Researcher: This site on tRNA-specific adenosine deaminase poses a mixed chemical problem. Exposed F9 and W10 want greasy or aromatic partners, but R2, R6, R12, E8 and E37 crowd around them, and their charges want answering. One small helical binder has to do both jobs. Everything we discuss, poses and binding changes alike, is a computational model's prediction; nothing here was observed in an experiment. These are the two chains.

Target: MREHCRDEFWMRHALTLSSYAEAEGEVPVGAVLVLNENILGEGWNRSIGHHDPTAHAEIIALRHAGRKIGNYRLLNTVMYVTLEPCVMCAGAMIHSRIRRLVFGAYDAKTGAAGSLLDVLGHPGMNHHMMLTSGLLSQACSAQLRVFFRHRRAQKSTALPGGKNASVQRTTIRK

Starting binder: QEFFSFSGYSRRDVLYDFLMAAYFAYQKKDKEERREKLRQVYERVREKSGNDEEVIEEFLEMIRSFSPKLYEVFIKAVQ

Co-folded model of the target and the binder:
Amino acid sequence: MREHCRDEFWMRHALTLSSYAEAEGEVPVGAVLVLNENILGEGWNRSIGHHDPTAHAEIIALRHAGRKIGNYRLLNTVMYVTLEPCVMCAGAMIHSRIRRLVFGAYDAKTGAAGSLLDVLGHPGMNHHMMLTSGLLSQACSAQLRVFFRHRRAQKSTALPGGKNASVQRTTIRK
Amino acid sequence: QEFFSFSGYSRRDVLYDFLMAAYFAYQKKDKEERREKLRQVYERVREKSGNDEEVIEEFLEMIRSFSPKLYEVFIKAVQ
């Protein structure tokens, strides 16, 4: 129906944004914050390139939207993100008072919308958003799998005799 | 009969790409540019589909379902 078409449209946009992260050597996560038909904020994962542990797709999208409307309270908005948000991003969305979260792939390791933890549903929170989970989850998951497979291949081709960088393994959303 | 026959890229995927193009064309502030870019999207859909009426109808329904406002502007631009 109409709501499903809109949700799929916006999640596909988030997937496009996640490809920008992938092109930059980042874990491919994309997010878009929408009010009605309008994009208020867009973001993709940039933690490595920005040297910023908070530079997740969701945080960047929320910051973009806050600057655009001149307010940290982002009422009636919907966040579309390709991967289940971590505790940090869940908290940021609660502070932002977004109305609804839609996410694609589940994150068993750090997901705070039901997988590892359920921060969004905790009864002590002073704001609760609507939740739609698993939208285009196969496409979102496939992109992540391709990225990590490629990252593993790159590590296995390190030059002989070269200094192996002490690469902190980048866990999804750490 | 082999419309959208490129491997791994479904008819639905292609139509959502066109819907995205229509959305961003619709965001253009200049009315003449907006109208022209929307026409270009429509022409691309017709070309890619070989003027398949069923595909074109599906695309128009996707636009309408996504945004009645965009649909109205789109229809005026292509007629």

Modeller: In the starting model, helix 1 of the binder does most of the work. Its Y16, L19, M20, Y23 and F24 line up over the target's first long helix, and R12 and D13 add charge pairs at one end. Helix 3 contributes S65 and F66, and S67 follows in a loop. The start is the first incumbent.

Researcher: Trial 1 is L19->M/M20->N/F66->D. In the incumbent, L19 packs against the target's F9, M20 against F9 and H13, and F66 against R6, F9 and W10, with its backbone hydrogen-bonded to R6. We are deciding which designs to keep, so should this variant be expected to bind the target worse than the incumbent?

Modeller: Yes, far worse by prediction, so the incumbent stays. The model finds no placement it trusts, which leaves no new contacts to read. A likely reason is that N20 and D66 put polar or charged groups where greasy ones met F9, though the three substitutions can't be separated.

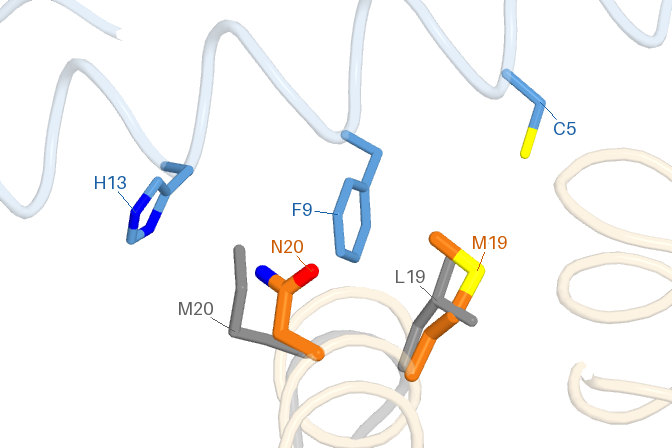
Trial 1, L19->M and M20->N laid onto the earlier design's pose, with the old side chains gray, the new ones orange and the target's C5, F9 and H13 blue. Only one of the repeated predictions is pictured each time, with dashes for its possible hydrogen bonds; a bond that most other predictions lack is treated as absent in the text.

Researcher: Trial 2 is Y23->R/F24->Y/F66->I. Y23 packs on the target's F9, W10 and E37 and its side chain hydrogen-bonds to the backbone of E37. F24 sits against H13 and I39, and F66 is as before. Does this variant enhance predicted binding?

Modeller: No, it is predicted to reduce binding, and by a lot. The incumbent is kept. Again the model can't settle on a pose. Two aromatic rings, at 23 and 66, are gone from around F9 and W10, which may be the cause, but the trial doesn't say which substitution matters.

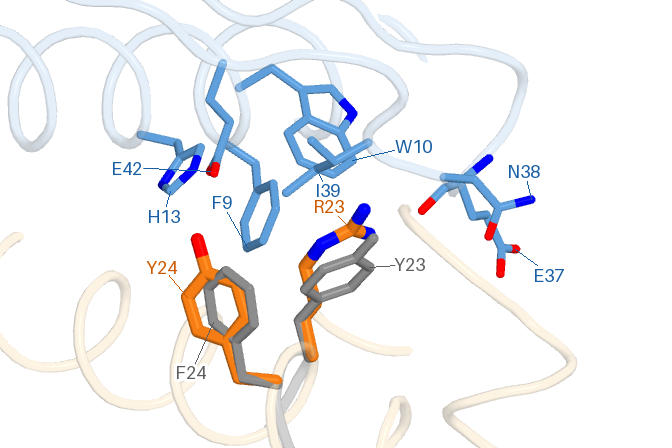
Trial 2, Y23->R and F24->Y laid onto the earlier design's pose, with the target's F9, W10, H13, E37, N38, I39 and E42.

Researcher: Trial 3 moves to the start of helix 1: R12->L/D13->G/Y16->L. The binder's R12 forms a salt bridge with the target's E8 but also lies near the target's own R12, a like charge. D13 pairs with that target R12, and Y16 packs on C5, E8, F9 and R12. Were the binder to carry these, how would it be expected to fare?

Modeller: Likely on par with the incumbent, which is retained. L12 and G13 make only slight contact, and L16 keeps E8 and R12 but loses C5 and F9. Elsewhere, S65 gives up its packing on C5 while its backbone gains a hydrogen bond to R6. Perhaps these charge pairs, exposed to water, add little net binding in the model.

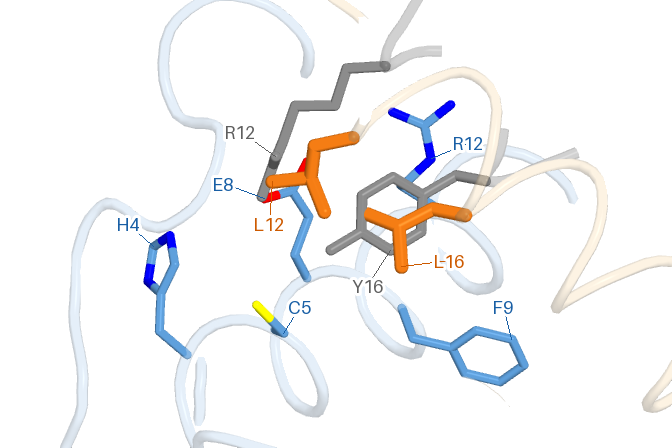
Trial 3, R12->L and Y16->L, with the target's H4, C5, E8, F9 and R12.

Researcher: Trial 4 is Y16->F/L19->P/Y23->W, on the same incumbent. Y16 spans C5, E8, F9 and R12, L19 touches F9, and Y23 holds F9, W10 and E37. Does this reduce the binder's predicted affinity?

Modeller: Yes, it is predicted to reduce it greatly, and the incumbent stands. No reliable pose emerges. Proline inside a helix usually disrupts it, so P19 is a plausible culprit, but the aromatic swaps at 16 and 23 came with it and are not tested alone.

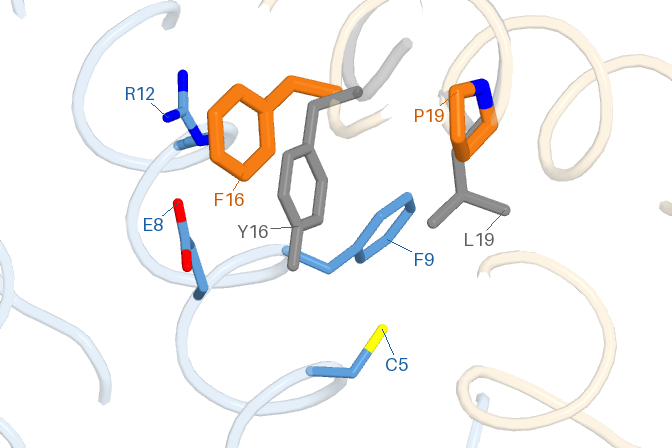
Trial 4, Y16->F and L19->P laid onto the earlier design's pose, with the target's C5, E8, F9 and R12.

Researcher: Trial 5 is Y23->M/F24->R/S65->H. Y23 and F24 have the contacts already described, and S65 on helix 3 packs against C5. Does predicted binding get worse or better?

Modeller: Worse, most likely, and by a wide margin, so nothing is carried forward. The interface is not modelled with any confidence. R24 would place a charge where a greasy ring faced I39, which may hurt. M23 and H65 could also contribute.

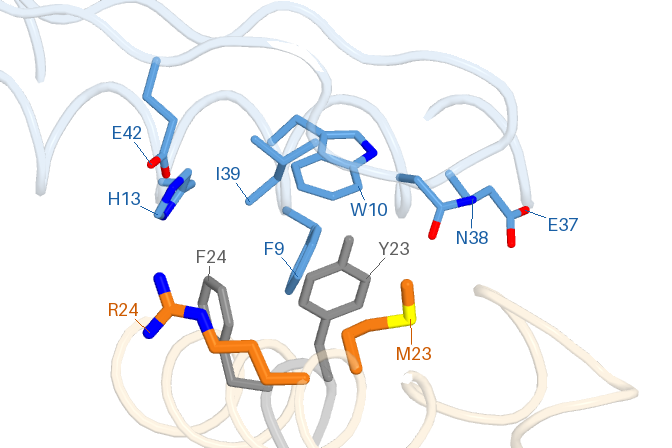
Trial 5, Y23->M and F24->R, with the target's F9, W10, H13, E37, N38, I39 and E42.

Researcher: Trial 6 is a single substitution, Q27->K, further along helix 1. Q27 makes only marginal contact with the target's N38. Should we expect this one to bind worse than the incumbent?

Modeller: No, it is predicted to bind better, and it becomes the new incumbent. K27 now hydrogen-bonds to N38. The longer, charged side chain probably makes a firmer polar contact there than glutamine did. Because nothing else changed, the predicted gain belongs to this substitution.

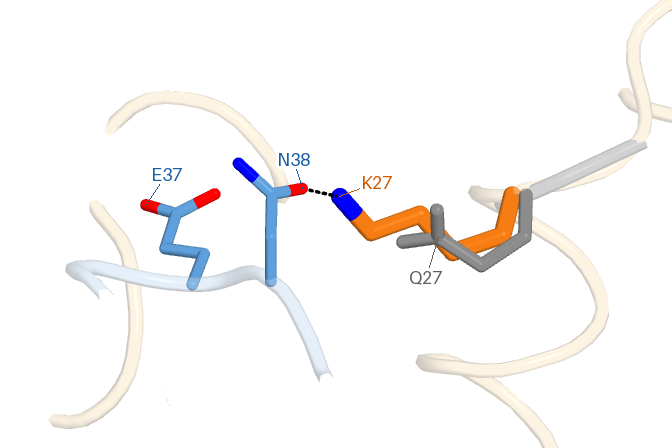
Trial 6, Q27->K, with the target's E37 and N38.

Researcher: Trial 7, built on the K27 design, is R12->T/M20->V/S67->H. The binder's R12 still pairs with E8. M20 now packs on the target's F9, R12 and H13, and S67 hydrogen-bonds to and packs on E37. Does the variant enhance predicted binding?

Modeller: No, a large reduction is predicted, and the K27 design remains the incumbent. The pose is too uncertain to assign contacts. V20 is shorter than methionine and may cover F9 less well, but T12 and H67 changed at the same time.

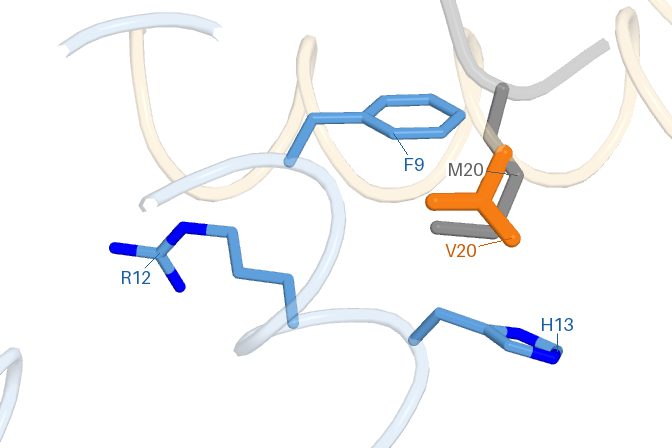
Trial 7, M20->V, with the target's F9, R12 and H13.

Researcher: Trial 8 is D13->N/M20->L/K27->I. D13 has its salt bridge to the target's R12, M20 packs on F9, R12 and H13, and K27 holds N38. How would a binder with all three be predicted to fare?

Modeller: Likely far worse than the incumbent, which is unchanged. N13 hydrogen-bonds to the target's R12, L20 keeps F9 and H13 but not R12, and Y16 gains a hydrogen bond to E8 while losing C5. I27 has no lasting contact with the target. Isoleucine can't make lysine's polar contact with N38, which may be part of the loss, though hardly a full account of so large a drop.

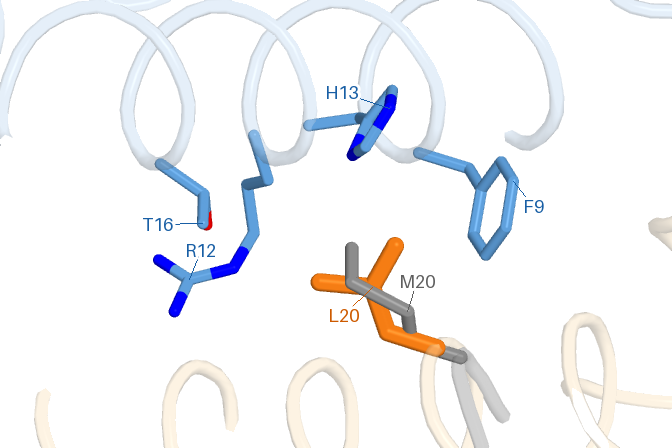
Trial 8, M20->L, with the target's F9, R12, H13 and T16.

Researcher: Trial 9 is D13->E/V55->A/S65->D. D13 pairs with the target's R12, V55 on helix 3 has no steady contact, and S65 packs on C5. Does this reduce the predicted affinity?

Modeller: Yes, a plain reduction is predicted, and the incumbent stays. E13 only grazes the target's R12. D65 reaches R2 as well as C5, yet Y16 loses C5 and M20 loses R12. An acid beside R2 looks sensible on charge, so the contacts don't clearly explain the result.

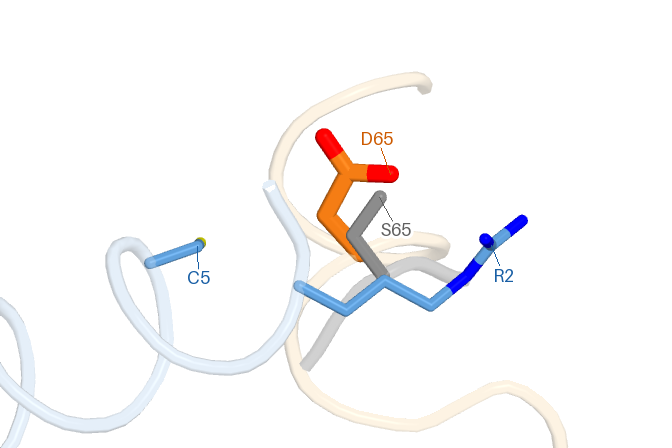
Trial 9, S65->D, with the target's R2 and C5.

Researcher: Trial 10 brings back D13->E, now with M20->H/M62->L. D13 and M20 have the same partners as before, and M62 on helix 3 just reaches C5. Is predicted binding worse or better?

Modeller: Better, most likely, and this triple becomes the new incumbent. H20 keeps F9 and gains a hydrogen bond to H13, though it loses the target's R12. E13 again has only a light touch on R12, and L62 is as marginal as M62 was. Y23 gains packing on E37 while S67 loses it. The new polar contact to H13 is a likely contributor, but the three substitutions are not separated.

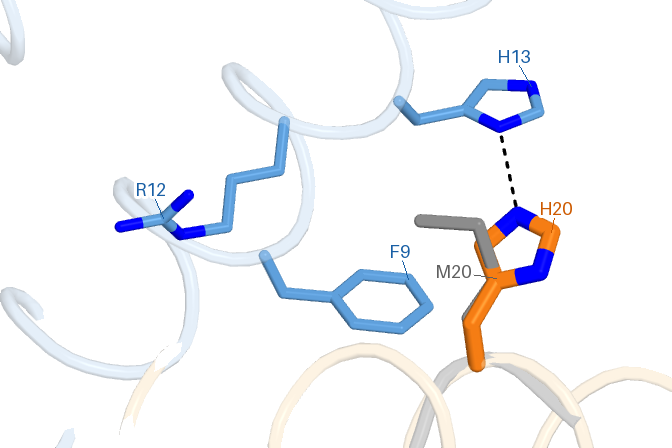
Trial 10, M20->H, with the target's F9, R12 and H13.

Researcher: Trial 11 is R64->D alone. R64, on helix 3, has no steady contact with the target. Is this variant expected to bind worse than the incumbent?

Modeller: No, about the same by prediction, so it is not adopted. The backbone of D64 hydrogen-bonds to R2 and L62 packs on C5, but Y23 loses its packing on E37. Those small gains and losses may roughly cancel.

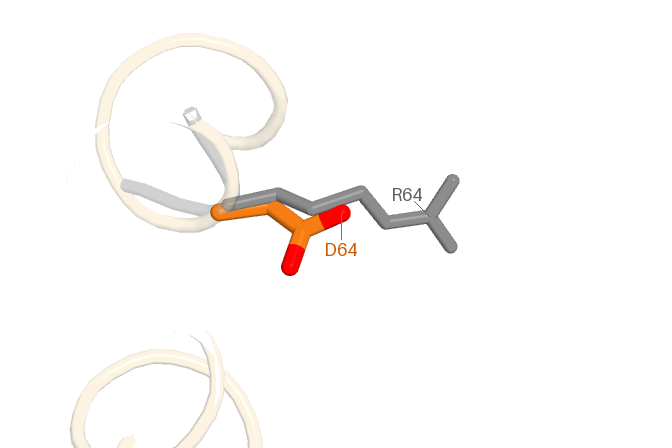
Trial 11, R64->D, where no target residue lies close enough to be drawn.

Researcher: Trial 12 is R12->N/Y16->K/F66->E, so R64 is back. The binder's R12 pairs with E8, Y16 packs on E8, F9 and the target's R12, and F66 covers R6, F9 and W10. Does this enhance predicted binding?

Modeller: No, it is predicted to weaken binding severely, and the incumbent holds. No trustworthy pose results. K16 would bring a positive charge towards the target's R12, a likely clash of like charges, but N12 and E66 are equally untested alone.

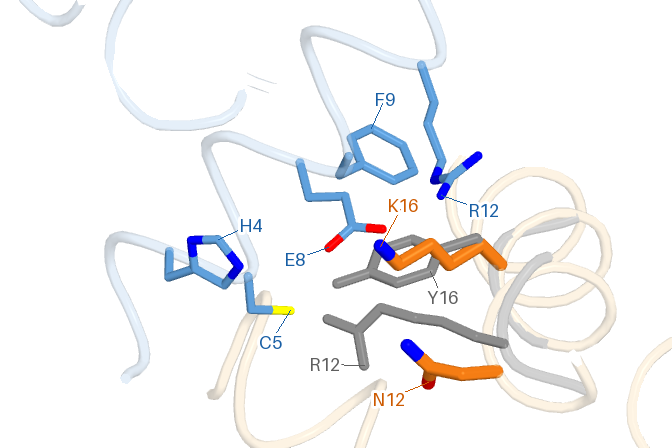
Trial 12, R12->N and Y16->K laid onto the earlier design's pose, with the target's H4, C5, E8, F9 and R12.

Researcher: Trial 13 is L19->K/L62->I/F66->Y. L19 packs on F9, L62 lightly meets C5, and F66 has its usual partners, R6, F9 and W10. How would this be predicted to fare?

Modeller: Likely far worse than the incumbent, which stays in place. The model gives no dependable interface. K19 swaps a greasy contact with F9 for a charged one, a plausible cause. Whether the milder changes at 62 and 66 matter is left open.

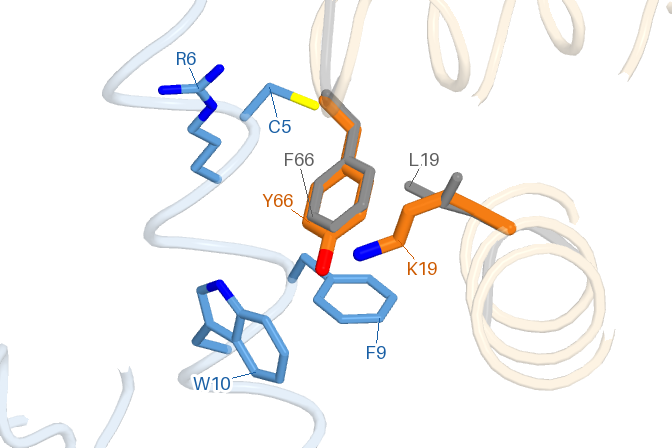
Trial 13, L19->K and F66->Y laid onto the earlier design's pose, with the target's C5, R6, F9 and W10.

Researcher: Trial 14 is L19->I/F24->E/L62->F. L19 touches F9, F24 packs on H13 and I39, and L62 is near C5. Does it reduce predicted affinity?

Modeller: Yes, a large reduction is predicted, and the incumbent is untouched. The binding pose is lost to the model. E24 sets a negative charge where a ring met greasy I39, which probably doesn't help, though I19 and F62 can't be cleared.

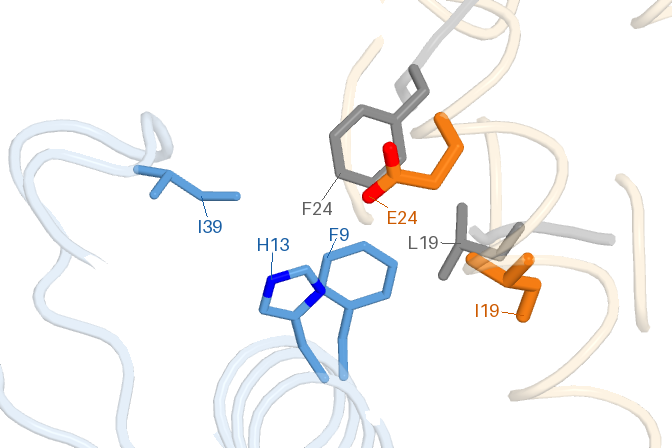
Trial 14, L19->I and F24->E, with the target's F9, H13 and I39.

Researcher: Trial 15 is K31->P/R64->D/S65->L. K31 on helix 2 and R64 have no steady contact, and S65 packs on C5. Does predicted binding get worse or better?

Modeller: Better, most likely, and the variant becomes the incumbent. L65 packs on M1, R2 and C5, and its backbone hydrogen-bonds to R2. F66 adds C5, D64 only brushes R2, and P31 touches nothing. The larger greasy side chain at 65 probably helps. R64->D made little difference alone, but K31->P was never separated from S65->L.

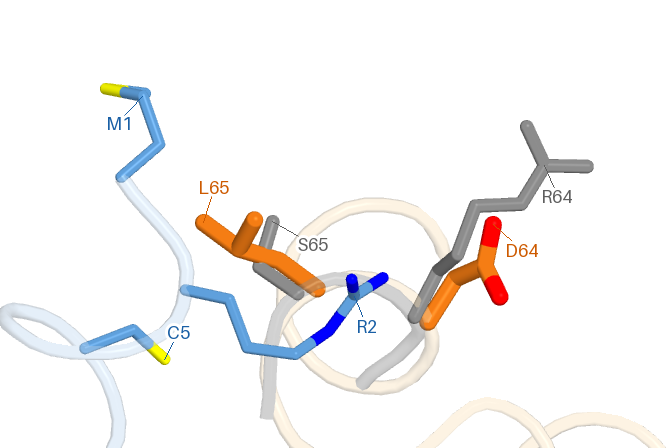
Trial 15, R64->D and S65->L, with the target's M1, R2 and C5.

Researcher: Which design stands as the overall best?

Modeller: This last one, predicted to bind far better than the start. It carries D13->E, M20->H, Q27->K, K31->P, M62->L, R64->D and S65->L.

Final binder: QEFFSFSGYSRREVLYDFLHAAYFAYKKKDPEERREKLRQVYERVREKSGNDEEVIEEFLELIDLFSPKLYEVFIKAVQ

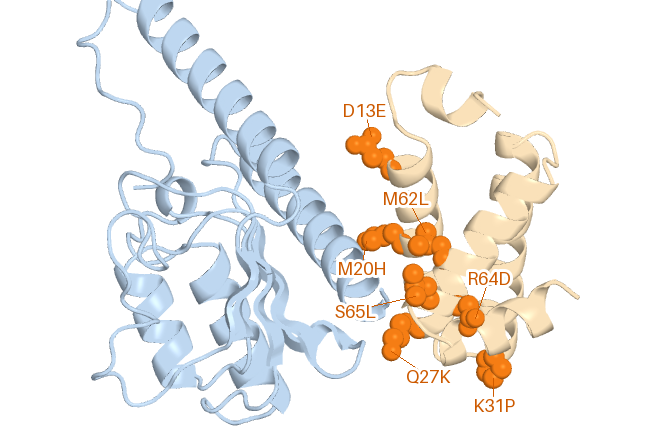
The whole final complex, with the target pale blue, the binder pale orange and the side chains that differ from the start as orange spheres.

Researcher: So what does this target want from a binder?

Modeller: The predictions favor a greasy, aromatic core on helix 1, with L19, Y23 and F24 over F9, W10, H13 and I39, and F66 from helix 3 beside R6 and F9. Every variant altering any of these four fell far behind. They always changed in company, so each one's own weight is unproven, but keeping them is the safer choice, and charge or proline there looks risky.

Around that core, matched polar contacts seem to help. Lysine at 27, for N38, has the clearest support, since it was tested alone. Histidine at 20 suits F9 and H13 in a winning combination, whereas asparagine, valine and leucine there appeared only in losing ones. At 65, leucine came with a gain, and histidine and aspartate with losses, so a greasy side chain looks preferable near M1, R2 and C5. S67, which hydrogen-bonds to E37, is best left alone, as its one replacement came in a failed trio.

The start of helix 1 is more forgiving. Losing the charged pair at 12 and 13 along with Y16's ring left predicted binding about level, so salt bridges there seem optional. Lysine at 16 is still best avoided, near the target's R12. Glutamate at 13 appeared in both a loss and a gain, so it settles nothing.